# A nanobody interface on rice leucoanthocyanidin dioxygenase 2

The surface covered by this nanobody combines a group of strands and their adjoining loop with a helix and the turn that follows it. It belongs to the Fe2OG dioxygenase domain of leucoanthocyanidin dioxygenase 2 from Oryza sativa subsp. japonica. All structures and binding changes described here are computed predictions, not laboratory measurements.

Target sequence: LLLQLKINYYPRCPRPDLAVGVEAHTDVSALSFILHNGVPGLQAHHAGTWVTARSEQGTIVVHVGDALEILTNGRYTSVLHRSLVSRDAVRVSWVVFCEP

Starting nanobody: QVQLVESGGALVQPGGSLRLSCAASGFISNIIYMRWYRQAPGKEREWVAGIPFRGGGTSYEDSVEGRFTISRDDARNTVYLQMNSLKPEDTAVYYCAALVRIDPFMGASYWGQGTQVTVSS

Residues are numbered sequentially along each chain, not by an antibody scheme. On the helical side, binder Tyr33 rests on target Ile70 and binder Leu99 on target Asp66. Target Glu69 forms a salt bridge with binder Arg35 and a hydrogen bond with binder Tyr37, while framework Trp47 covers target Asn73 and Gly74. The nanobody's CDR3 loop meets the strands through Arg101, Phe105, Met106 and Gly107. Each mutant is made from the running best, initially this design, and compared with it.

## The helix contact and the CDR3 loop

The first mutant changes binder tyrosine 33 to leucine and phenylalanine 105 to valine. Tyr33, in CDR1, touches target Ile70, while Phe105 lies against target Gln4, Lys6 and Phe97 and pairs its backbone with Val28. Predicted affinity falls sharply. The nanobody can no longer be placed reliably, so its new contacts are unknown. Replacing two aromatic rings with smaller side chains probably removes packing, but their effects cannot be separated.

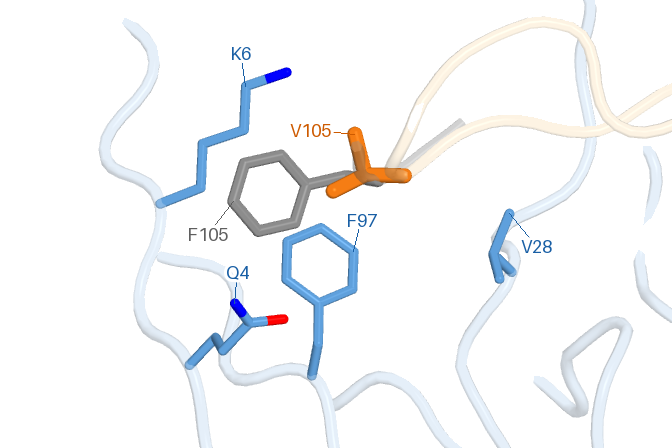
Binder phenylalanine 105 to valine, with the old side chain gray, the new one orange, and target Gln4, Lys6, Val28 and Phe97 blue. Here and below, any dashes link polar atoms that lie close in one sampled model; the text follows the consensus of the predictions, so the two can differ.

Phenylalanine 105 to histidine is next combined with glycine 107 to alanine, altering the same ring and a residue whose backbone hydrogen-bonds to target Thr26. The modelled interaction gets stronger, and this mutant becomes the running best. His105 keeps the contacts with target Gln4, Phe97 and Val28 but leaves Lys6, and Ala107 retains the bonds to Thr26. A polar ring may suit the neighbouring glutamine, or alanine may stiffen the loop; neither substitution is tested alone.

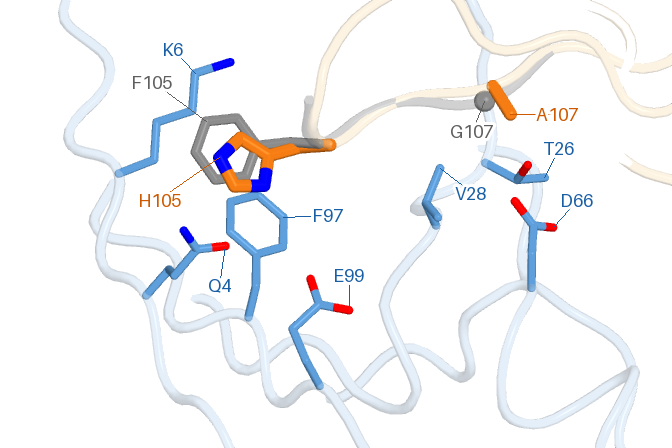
Binder phenylalanine 105 to histidine and glycine 107 to alanine, beside target Gln4, Lys6, Thr26, Val28 and Phe97.

Methionine 106 to arginine and alanine 108 to arginine follow in CDR3. Met106 rests on target Val22 and His25, whereas Ala108 has no lasting partner. Predicted affinity is essentially unchanged, and the pair is not kept. Arg108 forms a salt bridge with target Glu23 and bonds to the Ala24 backbone, while Arg106 touches target His25 and approaches the similarly charged Lys6. Binder His105 gains a hydrogen bond and Ala107 loses one, so gains and costs may cancel.

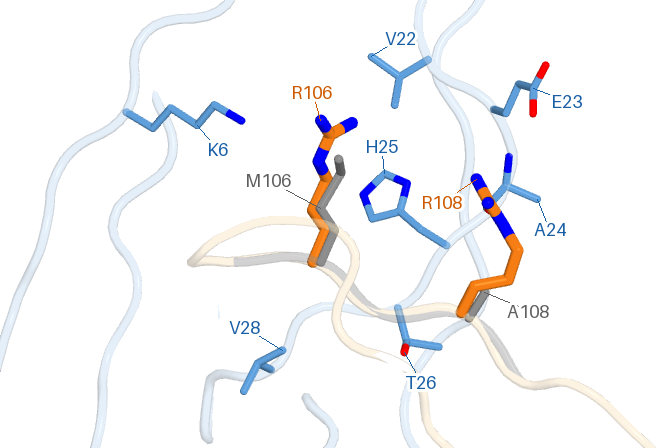
Binder methionine 106 to arginine and alanine 108 to arginine, near target Lys6, Glu23, Ala24 and His25.

At the helix, tyrosine 33 to leucine is paired with leucine 99 to asparagine, replacing the side chains that cover target Ile70 and Asp66. The modelled interaction becomes much weaker. No dependable binding arrangement emerges. Leu33 is common to both mutants with this result, which casts suspicion on it, although the polar Asn99 may also disrupt packing.

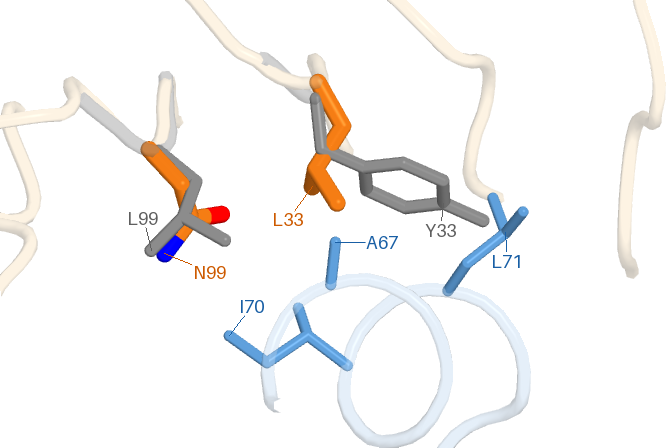
Binder tyrosine 33 to leucine and leucine 99 to asparagine, with the old binder superimposed on the new pose beside target Ala67, Ile70 and Leu71.

Another mutant carries histidine 105 to tyrosine, over target Gln4 and Phe97, and methionine 106 to threonine, over target Val22 and His25. Predicted affinity holds level, leaving the running best in place. Tyr105 keeps the histidine's contacts and reaches target Lys6, while the shorter Thr106 retains only His25. Elsewhere, binder Trp47 meets target Glu69, and binder Asp62 loses a salt bridge to target Arg75. Position 105 appears to accept another ring with a polar group, at least alongside Thr106.

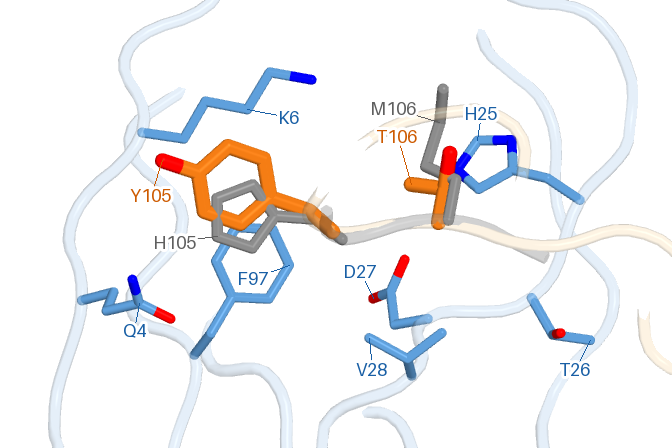
Binder histidine 105 to tyrosine and methionine 106 to threonine, against target Gln4, Lys6, His25 and Phe97.

Tyrosine 33 to valine revisits the contact with target Ile70, together with aspartate 103 to glutamate at a CDR3 position that only grazes target Lys6. A large fall in predicted affinity follows. Val33 scarcely reaches Ile70, and Glu103 finds no stable partner. The links from binder Tyr37 to target Glu69 and from binder Asp62 to target Arg75 disappear, though other contacts form. The likeliest reading is that valine is too short to support the helix contact, but Glu103 may contribute.

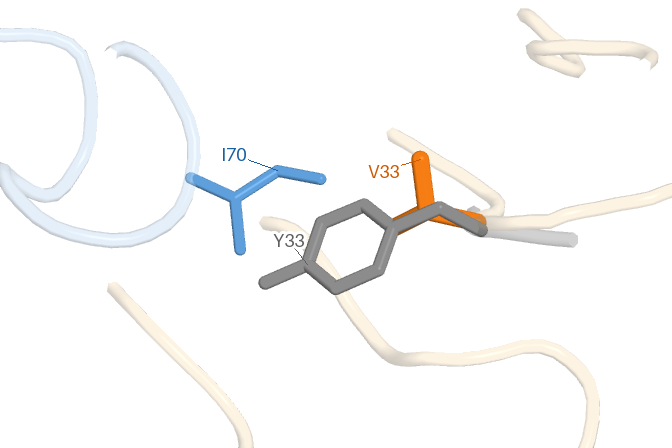
Binder tyrosine 33 to valine, facing target Ile70.

## Along the target strand around Thr26

Methionine 106 to leucine, made alone, changes the side chain lying on target Val22 and His25. The modelled interaction is about as strong as before, and methionine stays. Leu106 touches only His25, binder Ile32 gains contact with target Val28, and the salt bridge to target Arg75 is lost. Reaching Val22 therefore seems dispensable.

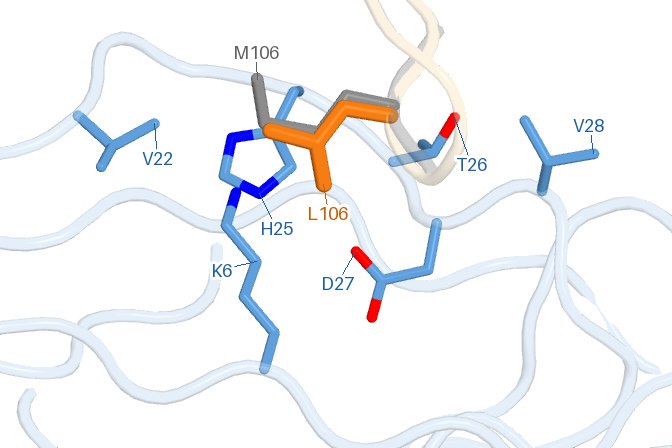
Binder methionine 106 to leucine, beside target Lys6, Val22 and His25.

Methionine 106 to arginine, also made alone, puts a charge at that same site. Again predicted affinity hardly moves, and the running best stands. Arg106 covers both target Val22 and His25 while lying near Lys6. Its long hydrocarbon stem plausibly stands in for methionine, with little net cost from the nearby positive charge.

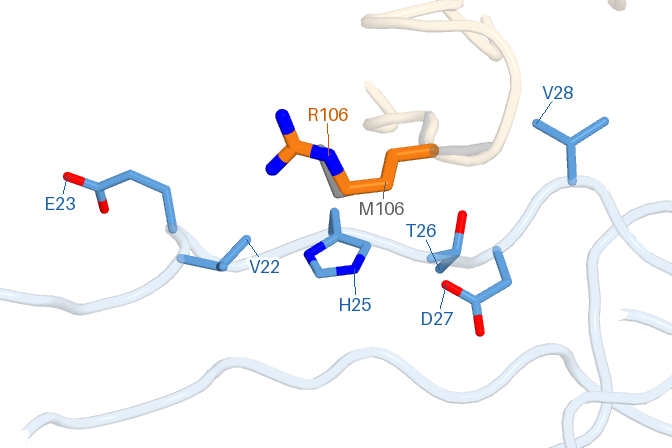
Binder methionine 106 to arginine, beside target Val22, Glu23 and His25.

Alanine 107 to serine adds a hydroxyl to the residue whose backbone pairs with target Thr26. The modelled interaction weakens. Ser107 keeps the backbone pairing but loses the additional bond to Thr26, and it now bonds to target Asp66. Contacts around the helix shift, and the salt bridge to target Arg75 goes. The new bond may not repay the cost of stripping water from a hydroxyl and fitting it here.

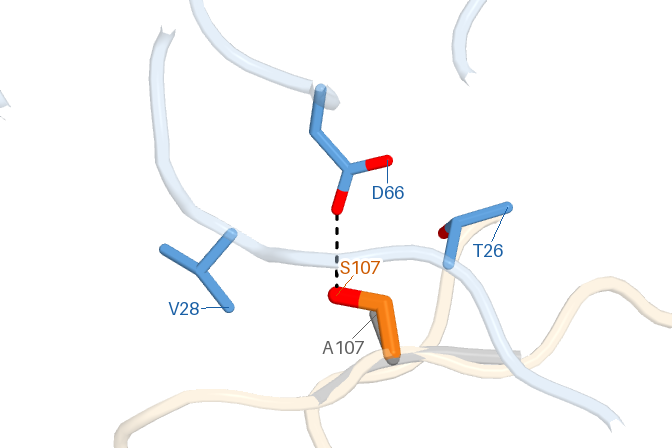
Binder alanine 107 to serine, among target Thr26, Val28 and Asp66.

Alanine 108 to arginine, now on its own, lengthens a side chain with no regular target contact. Predicted affinity rises slightly, and Arg108 joins His105 and Ala107 in the running best. The arginine hydrogen-bonds to the backbone of target Ala24, which probably accounts for the small gain. That bond brings no net benefit in the earlier pairing with Arg106, so its value appears modest and dependent on context.

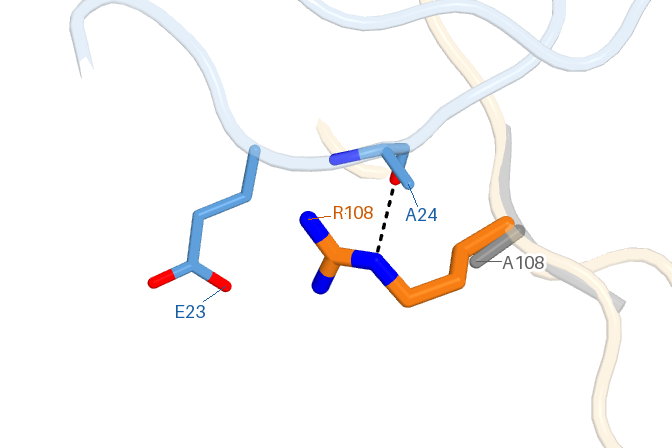
Binder alanine 108 to arginine, next to target Glu23 and Ala24.

## The CDR3 loop and its CDR1 and CDR2 neighbours

Histidine 105 to phenylalanine, methionine 106 to arginine and alanine 107 to glycine together alter the stretch touching target Gln4, Phe97, Val22, His25, Thr26 and Val28. The modelled interaction is far weaker. Most contacts persist, although Arg106 misses target Val22 and binder Ser59 gains a bond to target Asn73, so contacts do not explain the size of the loss. Since Arg106 alone is neutral, restoring Phe105 and Gly107 together is the more likely cause.

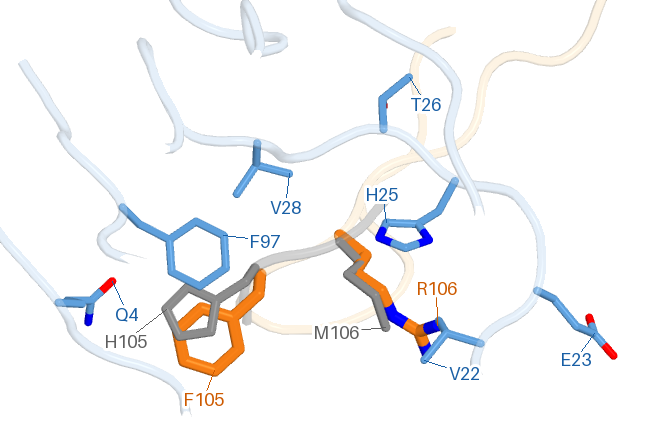
Binder histidine 105 to phenylalanine and methionine 106 to arginine, with target Gln4, Val22, His25 and Phe97.

Proline 52 to isoleucine in CDR2 comes with proline 104 to glutamate and methionine 106 to arginine in CDR3. Neither proline touches the target consistently, while Met106 lies on Val22 and His25. There is a slight rise in predicted affinity, and all three substitutions enter the running best. Ile52 packs against target Ile70, Glu104 bonds to target Gln4, and Arg106 preserves the methionine's contacts. Binder Ser59 bonds to target Asn73 as binder Trp47 leaves Gly74. The proline replacements plausibly help by matching nonpolar to nonpolar and polar to polar, though neither is isolated.

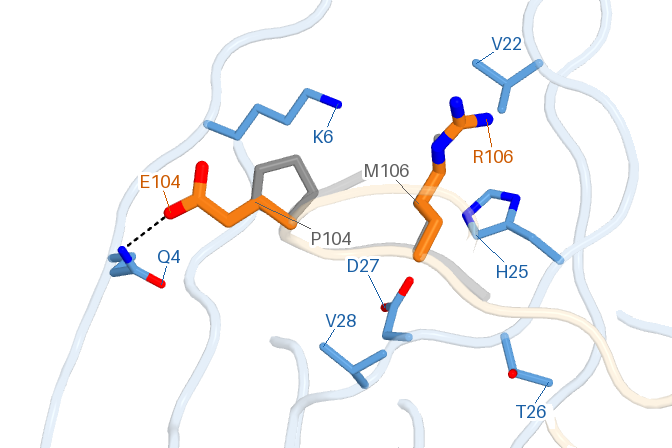
Binder methionine 106 to arginine and proline 104 to glutamate, near target Gln4, Lys6, Val22 and His25.

Alanine 107 to glycine is then paired with arginine 108 to tyrosine. Ala107 bonds to target Thr26, and Arg108 now lies against target Ala24 and Leu80 as well as bonding to the Ala24 backbone. Predicted affinity stays about the same, and neither substitution is adopted. Gly107 keeps the Thr26 bonds and Tyr108 keeps the packing, but the hydrogen bonds to target Ala24 and Gln4 are lost. A broad ring may compensate for them, and glycine is evidently tolerable in this setting, which retains His105.

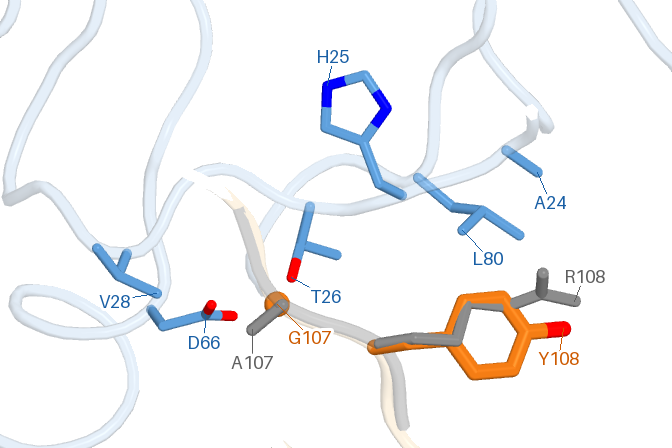
Binder arginine 108 to tyrosine and alanine 107 to glycine, beside target Ala24, Thr26 and Leu80.

Tyrosine 33 to tryptophan enlarges the ring on target Ile70, while arginine 106 to leucine shortens the side chain on target Val22 and His25. Predicted affinity falls. Trp33 still meets Ile70 and Leu106 keeps His25, but binder Trp47 and Ser59 both lose target Asn73, and Ala107 loses a bond to target Thr26. Because Leu106 is neutral in an earlier background, the bulkier ring is the likelier cause, perhaps by displacing the nanobody.

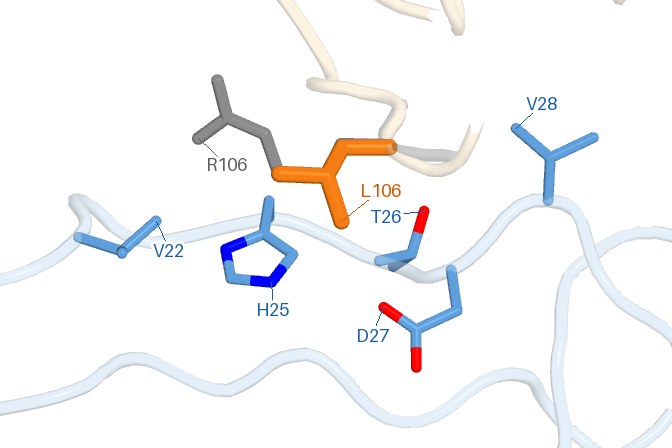
Binder arginine 106 to leucine, beside target Val22, His25 and Thr26.

## The interface as a whole

The best design carries Ile52, Glu104, His105, Arg106, Ala107 and Arg108. Its interface is modelled with confidence, and its predicted affinity is far above that of the starting nanobody.

Final nanobody: QVQLVESGGALVQPGGSLRLSCAASGFISNIIYMRWYRQAPGKEREWVAGIIFRGGGTSYEDSVEGRFTISRDDARNTVYLQMNSLKPEDTAVYYCAALVRIDEHRARSYWGQGTQVTVSS

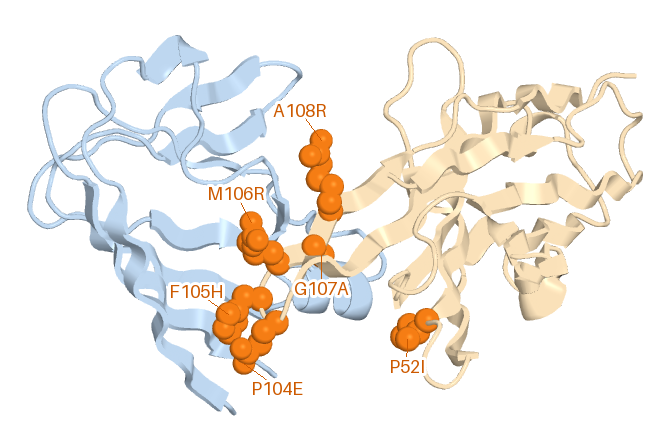
The final complex, with the target pale blue, the binder pale orange and the side chains that differ from the start as orange spheres.

The predictions favor a binder that holds both the helix and the strands. At the helix they favor tyrosine at binder position 33: every mutant with a smaller aliphatic residue or a larger ring there fares worse, although each carries a second substitution. Nonpolar Ile52 shares target Ile70 with this tyrosine, binder Arg35 pairs with target Glu69, and binder Leu99 covers target Asp66.

Along the strands, the favored CDR3 pairs its backbone with target Thr26 and Val28. It has a polar aromatic ring at 105, a small residue such as alanine at 107, and possibly benefits from a hydrogen-bonding side chain at 104. Position 108 suits a large residue reaching target Ala24, while 106 accepts varied side chains that touch target His25. The predictions argue against replacing Tyr33, placing serine at 107, or restoring Phe105 and Gly107 together.